Side-chain replacements in a lysozyme minibinder

The lysozyme surface covered by this 94-residue helical minibinder ran from a region of strands and loops near the N terminus, across several helices, to a hairpin near the C terminus. All structures and binding outcomes here were computed, and none came from an experiment.

Lysozyme sequence: MKASNSLIEAIKRFEGFRGTAYRCPAGVWTIGYGHTAGVKRGDKMTEGEAERQLRRDLAEYEAFVDKLGVTERQNKFDALVDFAYNLGCDALAGSTLLKKIRACAPDAEVRAEFMKWVYATVAGKKRKLEGLVKRRKWEADRFFNIA

Starting binder: RLSIDELLDRAERLFAAIQRTLQALADADEADKEAIFRRLIRLLREAARVIRELERRLERSGDRRLSRRYQRIIDRHGRQFYSIYRDHEEFVRQ

Modelled complex:
């Protein structure tokens, strides 16, 4: 199964475009829409090249979600691919989210499991990271929306 | 001082620890979340420091075997590390 255009456009919004290779504060070279593998100083991409690279990068996550065997529905597939793309395949594989999906848990419980992956508290003030909340909310809404 | 090989080993262990800590954070009771979050931030800081040092030392050494091993680690873990670090950057930089 392949990522829908809806998912591709969402990832573009979450990741943002970088036309010239940039070393993020973590020290990792990045370019395009969050592409890191093999990126070197001075590399350049157009937006079109970056979208093609994003579609290639997603292939492993698409294959991973297919192998889980938990859905044939495009909206649910897209949500799980984004989750794995943002947080890692191991995060999805070991998650209570996946366990509840396999158990056909109530929709409210599955939605709540998406929202568990947003926590940030320092000195007891903020509970959730705004960027993560938006992404987890999109994934949960995608998972349950049949558009 | 750690060798390049030892820094590569450390990077792999840090990426694994970040993954486990992120899962623990998602599953933790509210009372435990702050401590686990602080550990995640500490791990992200250390991983960034190790990656920056590896980049610097590999550029100087020119060792092709070690550079290929580093690239495999980045190919496998770099995307998730970049993504998780960026999502927590406000706290990592404090």
């Amino acid at each position: 199964m392949k990522a829908s255009n809806s998912l591709i456009e969402a990832i573009k919004r979450f990741e943002g475009f970088r036309g010239t290779a940039y070393r993020c504060p973590a020290g990792v070279w990045t370019i395009g829409y969050g592409h890191t593998a093999g990126v070197k100083r001075g590399d350049k991409m157009t937006e079109g090249e970056a979208e093609r690279q994003l579609r290639r990068d997603l292939a492993e996550y698409e294959a991973f979600v297919d192998k889980l065997g938990v859905t044939e529905r495009q909206n649910k597939f897209d949500a799980l691919v984004d989750f794995a793309y943002n947080l890692g395949c191991d995060a999805l594989a070991g998650s209570t989210l996946l366990k509840k999906i396999r158990a056909c848990a109530p929709d409210a419980e599955v939605r709540a499991e998406f929202m568990k992956w947003v926590y940030a508290t320092v000195a007891g003030k903020k509970r959730k990271l705004e960027g993560l909340v938006k992404r987890r909310k999109w994934e949960a809404d995608r998972f349950f929306n049949i558009a | 001082r750690l060798s390049i090989d030892e820094l590569l080993d450390r990077a792999e262990r840090l990426f694994a620890a970040i993954q486990r800590t992120l899962q623990a954070l998602a599953d933790a009771d509210e009372a435990d979340k702050e401590a686990i979050f602080r550990r995640l931030i500490r791990l992200l800081r250390e991983a960034a420091r190790v990656i920056r040092e590896l980049e610097r030392r590999l550029e100087r050494s020119g060792d092709r075997r070690l550079s290929r091993r580093y690239q495999r680690i980045i190919d496998r873990h770099g995307r998730q590390f970049y993504s998780i670090y960026r999502d927590h950057e406000e706290f990592v930089r404090q």

Each variant was made from the baseline, meaning the best design at that point. Replaced residues always belonged to the binder, and their contact partners to lysozyme.

The first variant changed aspartate 87 to asparagine in helix 3, where the aspartate hydrogen-bonded to Asn86 and rested against Leu132. Predicted binding held about steady, so the baseline stayed. Asparagine kept both contacts, suggesting that they did not require a negative charge.

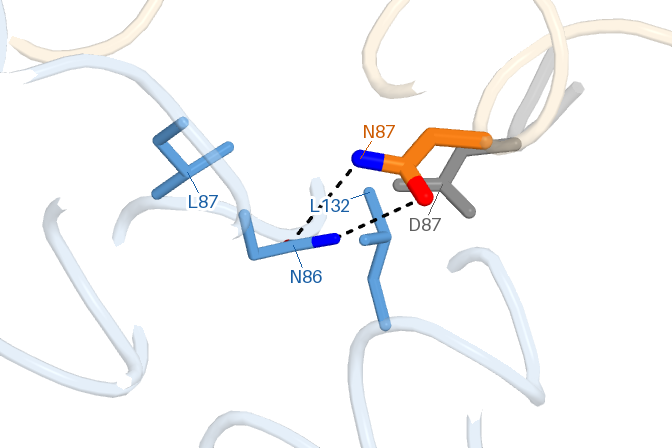
Aspartate 87 (gray) to asparagine (orange), with lysozyme Asn86, Leu87 and Leu132 in blue. Here and below, any dashes link polar atoms that lie close in one sampled model; the text counts only contacts that most of the models share.

Phenylalanine 37 to isoleucine, in helix 2, replaced a ring lying across Tyr119, Ala120, Thr121 and Val122 of the hairpin. Modelled affinity was compromised. Isoleucine reached only Ala120 and Thr121, so it probably covered too little of this strand.

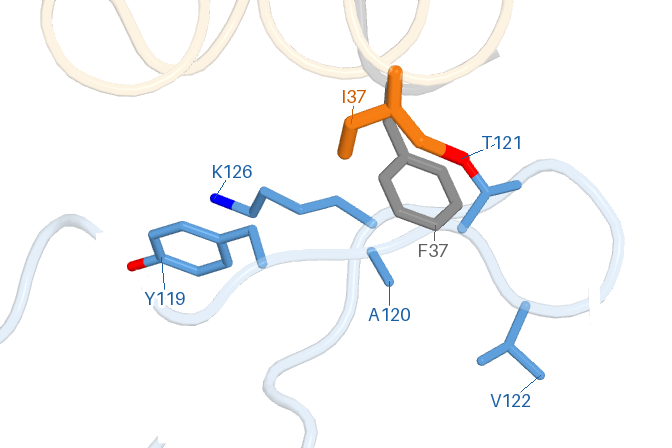
Phenylalanine 37 to isoleucine, beside lysozyme Tyr119 through Val122.

Next came glutamate 34 to isoleucine, arginine 79 to alanine and phenylalanine 91 to tyrosine. The glutamate had bonded to the Ala123 backbone, and the phenylalanine had touched Ala120, Val122 and Leu129. The arginine had a salt bridge to Glu15 and hydrogen bonds to Gly34, Thr36 and Tyr85. Against the baseline, predicted binding was far weaker. The binder could not be placed reliably, leaving no contacts to interpret. Losing the arginine's network was a plausible cause, though not an isolated one.

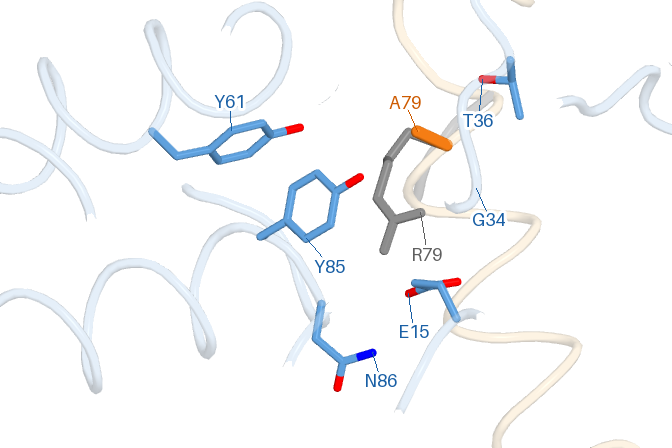
Arginine 79 to alanine, with lysozyme Glu15, Gly34, Thr36 and Tyr85.

Another variant combined glutamine 23 to glutamate, alanine 26 to leucine and phenylalanine 37 to arginine. The first two sat in helix 1 against Trp117, the alanine also touching Lys116, while the ring covered the hairpin. Computed binding was roughly unchanged, and the baseline stayed. The glutamate lay near the like-charged Asp90, leucine kept Trp117, and arginine bonded to the Trp117 and Tyr119 backbones. Gains and losses may have cancelled.

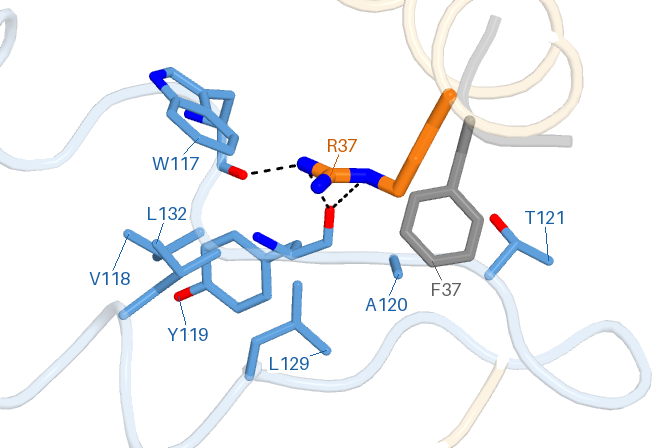
Phenylalanine 37 to arginine, with lysozyme Trp117, Tyr119 and Ala120.

Leucine 22 to asparagine altered another helix 1 contact with Trp117. Predicted affinity suffered. Asparagine only grazed Leu87 and Trp117, and a small polar amide was probably a poor match for these hydrophobic partners.

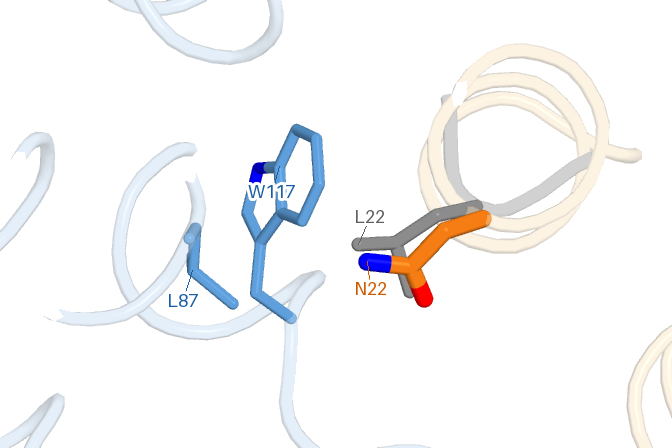
Leucine 22 to asparagine, beside lysozyme Leu87 and Trp117.

Glutamine 19 to valine, glutamate 34 to arginine and phenylalanine 91 to isoleucine came together. The glutamine had rested on Asp90 and Ala91, and the other two on the hairpin region. This variant was predicted to bind more strongly than the baseline and took its place. Valine kept the same partners, arginine met Gly124, and isoleucine retained Val122 and Leu129. These contacts did not reveal which replacement helped.

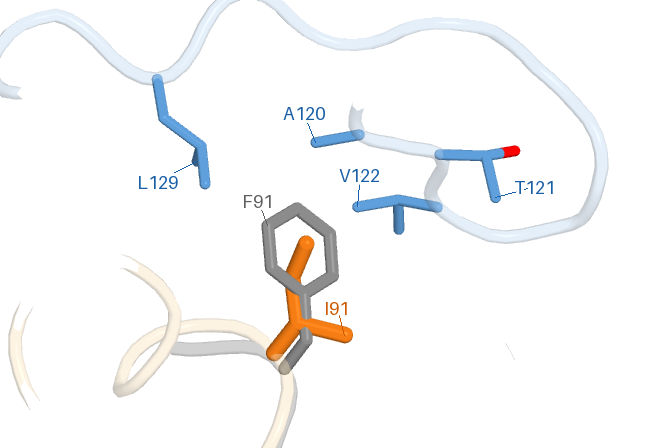
Phenylalanine 91 to isoleucine, with lysozyme Ala120, Val122 and Leu129.

Lysine 33 to histidine changed a helix 2 residue that leaned on Tyr119. Predicted binding was higher, and histidine joined the baseline. It touched Tyr119, Ala120 and Lys126 and hydrogen-bonded to Thr121. A compact ring offering both packing and a polar bond apparently suited the hairpin, even though binder Leu25 and Phe37 lost contact with Tyr119.

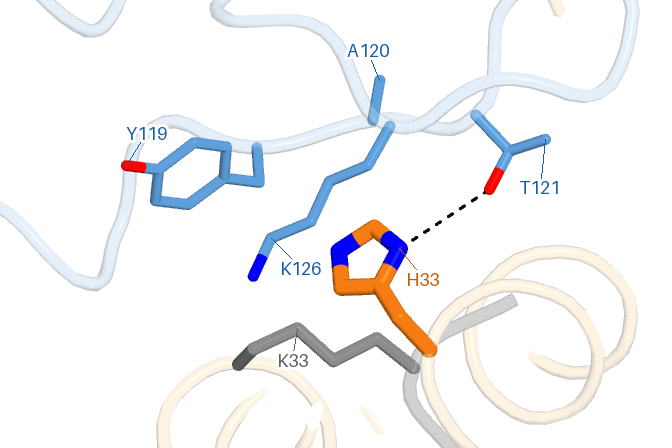
Lysine 33 to histidine, with lysozyme Tyr119, Ala120, Thr121 and Lys126.

Glutamine 23 to phenylalanine was tried with arginine 52 to threonine and histidine 88 to lysine. The glutamine now touched Ala91 and Trp117 and bonded to the Asp90 backbone, the arginine bonded to the Pro25 backbone, and the histidine skimmed Leu129 and Leu132. Modelled affinity was reduced. Phenylalanine met Asp90, Ala91 and Gly94 but missed Trp117, threonine bonded to Arg23, and lysine stayed peripheral. Losing the Trp117 or Pro25 contact may have mattered.

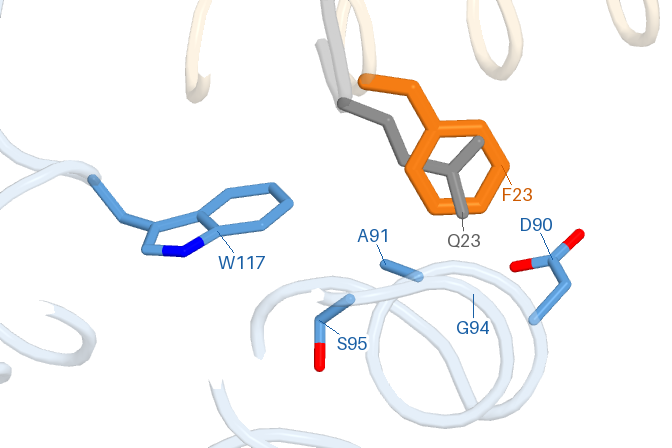
Glutamine 23 to phenylalanine, with lysozyme Asp90, Ala91, Gly94 and Trp117.

The next combination was arginine 34 to methionine, glutamate 55 to aspartate and aspartate 87 to proline. The old residues had contacted Thr121, Arg23, and Asn86 with Leu132, respectively. Relative to the baseline, computed binding was much weaker. Methionine lay along the hairpin and the new aspartate formed a salt bridge with Arg23, but proline lost the Asn86 bond. Proline also disrupts helices, making it the likeliest culprit, though it was never tried alone.

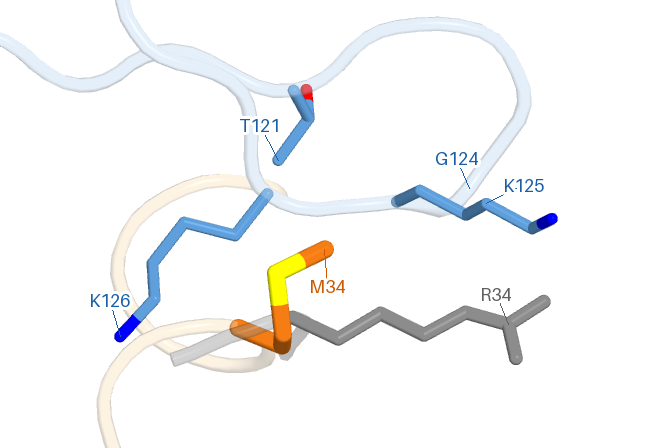
Arginine 34 to methionine, with lysozyme Thr121, Lys125 and Lys126.

Alanine 26 to phenylalanine enlarged a helix 1 residue sitting against Lys116 and Trp117. Predicted binding was lower. The ring reached Phe83 and Leu87, but binder Leu22 lost Trp117 and binder Val19 lost Asp90. Leucine had been tolerated here in a combination, so the larger ring may have crowded its neighbors.

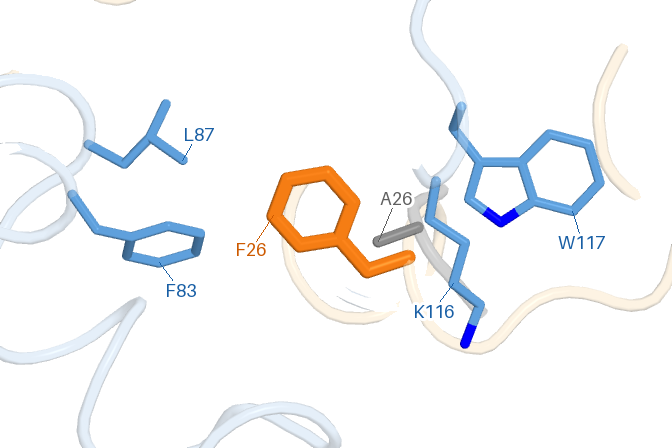
Alanine 26 to phenylalanine, with lysozyme Phe83, Leu87, Lys116 and Trp117.

Aspartate 27 to glutamate, arginine 34 to asparagine and isoleucine 84 to methionine followed. The aspartate had bonded to Thr96, the arginine had rested on Thr121, and the isoleucine had brushed Asn86 and Leu87. Expected affinity was severely compromised. Asparagine bonded to Thr121 and methionine met Leu87, while glutamate gave up Thr96 and scarcely reached Gly94. That lost bond possibly contributed, but the three effects could not be separated.

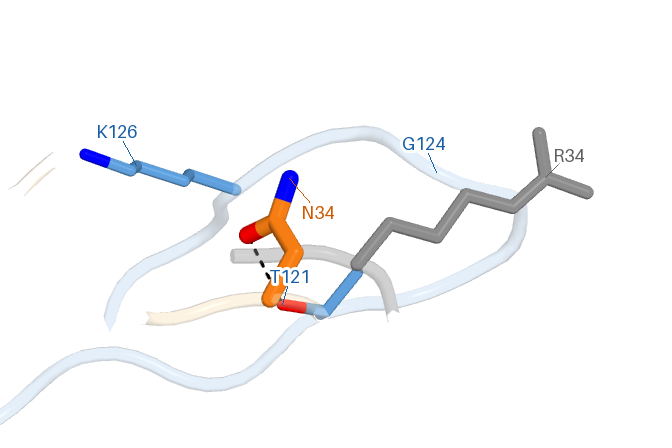
Arginine 34 to asparagine, with lysozyme Thr121, Gly124 and Lys126.

Phenylalanine 37 to leucine revisited the ring, which now covered Ala120 and Thr121. Compared with the baseline, predicted binding was far weaker. Leucine kept both partners, so the contacts did not explain the size of the drop. A flat group, which phenylalanine and arginine both carry, may have fitted the strand better than a branched one.

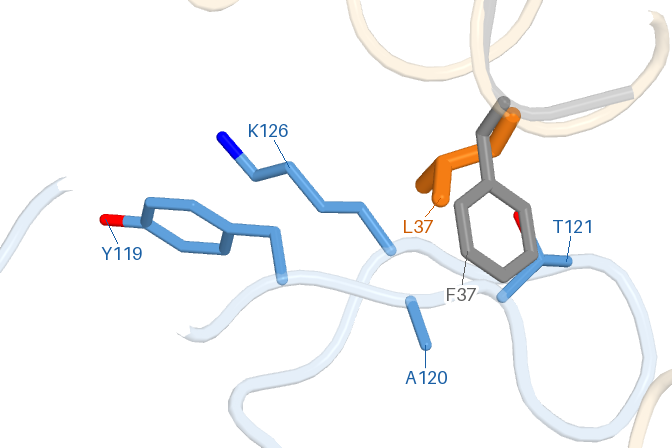
Phenylalanine 37 to leucine, beside lysozyme Ala120 and Thr121.

Glutamine 23 to isoleucine replaced the amide that bonded to the Asp90 backbone and touched Ala91 and Trp117. Computed binding rose, and this became the baseline. Isoleucine gave up the bond but nestled against Ala91, Gly94 and Trp117. Hydrophobic packing probably paid off because it included the tryptophan, which glutamate and phenylalanine had both missed.

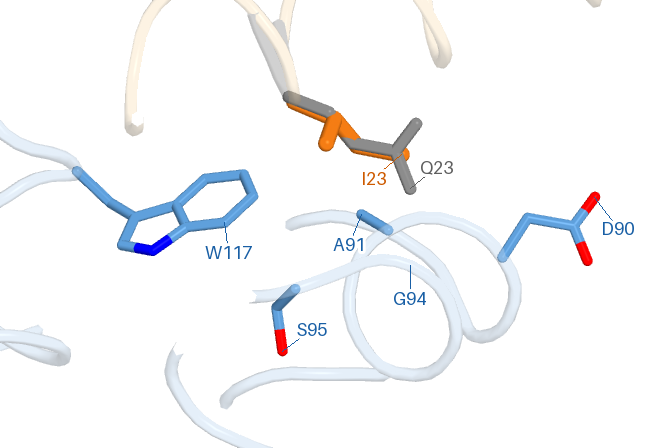
Glutamine 23 to isoleucine, with lysozyme Ala91, Gly94 and Trp117.

Arginine 79 to valine changed the helix 3 residue linking Glu15, Gly34, Thr36 and Tyr85. Modelled affinity declined. Valine kept only the packing against Tyr85. Being short and nonpolar, it could not supply the salt bridge or side-chain hydrogen bonds, which likely explained the loss.

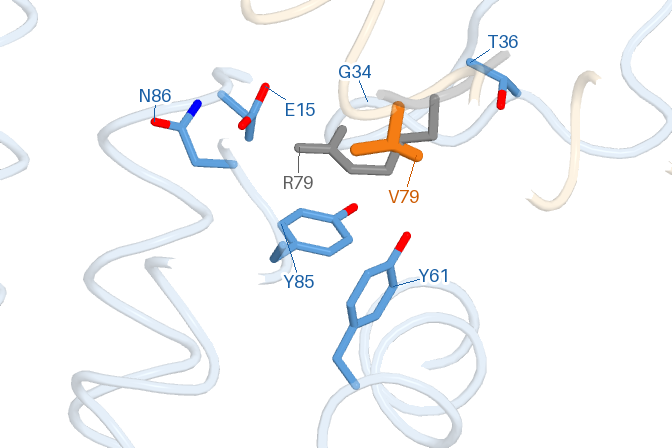
Arginine 79 to valine, with lysozyme Glu15, Gly34, Thr36 and Tyr85.

Arginine 86 to aspartate reversed the charge of another helix 3 residue paired with Glu15. The variant was predicted to bind much more weakly than the baseline. The binder shifted, putting the aspartate beside Thr121, Val122 and Ala123 and breaking helix 1 contacts with Leu87, Ala91 and Trp117. Repulsion from Glu15 probably disfavored the original placement.

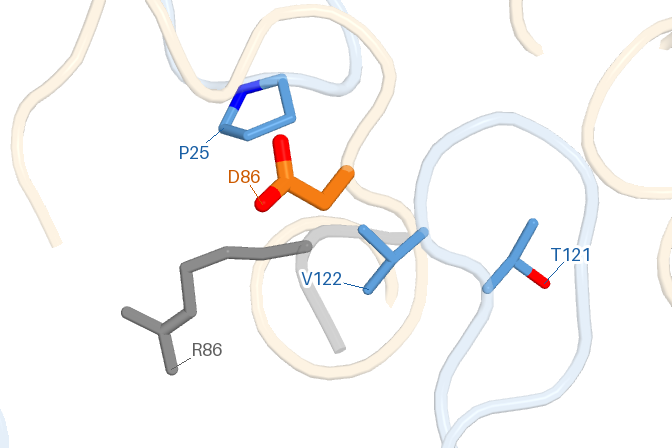
Arginine 86 to aspartate, with the old binder laid onto the new pose and lysozyme Pro25, Thr121 and Val122 drawn.

Aspartate 27 to tyrosine replaced the helix 1 residue that bonded to Thr96 near the like-charged Glu113. Predicted binding fell. Tyrosine touched Ser95, Lys116 and Trp117 and bonded to the Thr96 backbone, but binder Val19 lost Asp90 and Ala91, and binder Leu22 lost Leu87. The added bulk may have lifted the helix away.

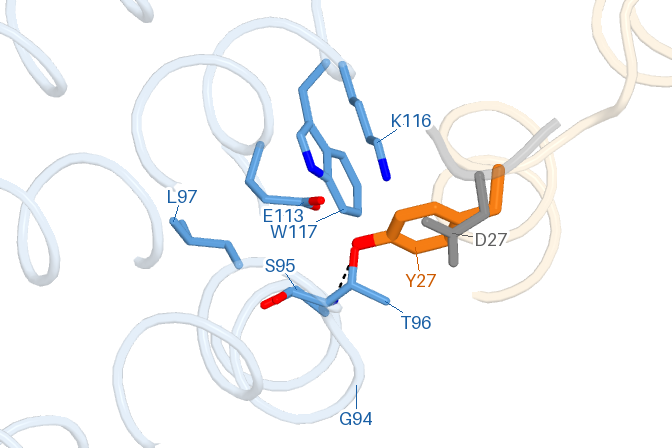
Aspartate 27 to tyrosine, with lysozyme Ser95, Thr96, Lys116 and Trp117.

The best design carried glutamine 19 to valine, glutamine 23 to isoleucine, lysine 33 to histidine, glutamate 34 to arginine and phenylalanine 91 to isoleucine. It was predicted to bind far better than the start, with a confidently modelled interface.

Final binder: RLSIDELLDRAERLFAAIVRTLIALADADEADHRAIFRRLIRLLREAARVIRELERRLERSGDRRLSRRYQRIIDRHGRQFYSIYRDHEEIVRQ

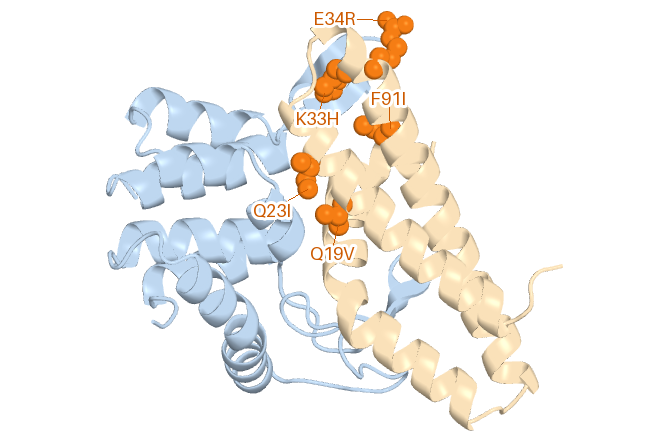
The final complex, with lysozyme pale blue, the binder pale orange and side chains that differ from the start as orange spheres.

In binder helix 1, the predictions favored medium-sized hydrophobic side chains at 22 and 23 against lysozyme Trp117, with alanine at 26 and aspartate at 27. In helix 2 they favored rings facing the hairpin, histidine at 33 and phenylalanine at 37. In helix 3 they favored arginines at 79 and 86 for lysozyme Glu15, and accepted aspartate or asparagine at 87 for lysozyme Asn86. Binder Val19, Arg34 and Ile91 were supported only as a set. The choices to avoid, by these predictions, were a small polar residue at 22, aromatic bulk at 26 or 27, branched aliphatic residues at 37, a short nonpolar residue at 79, an acid at 86 and probably proline at 87.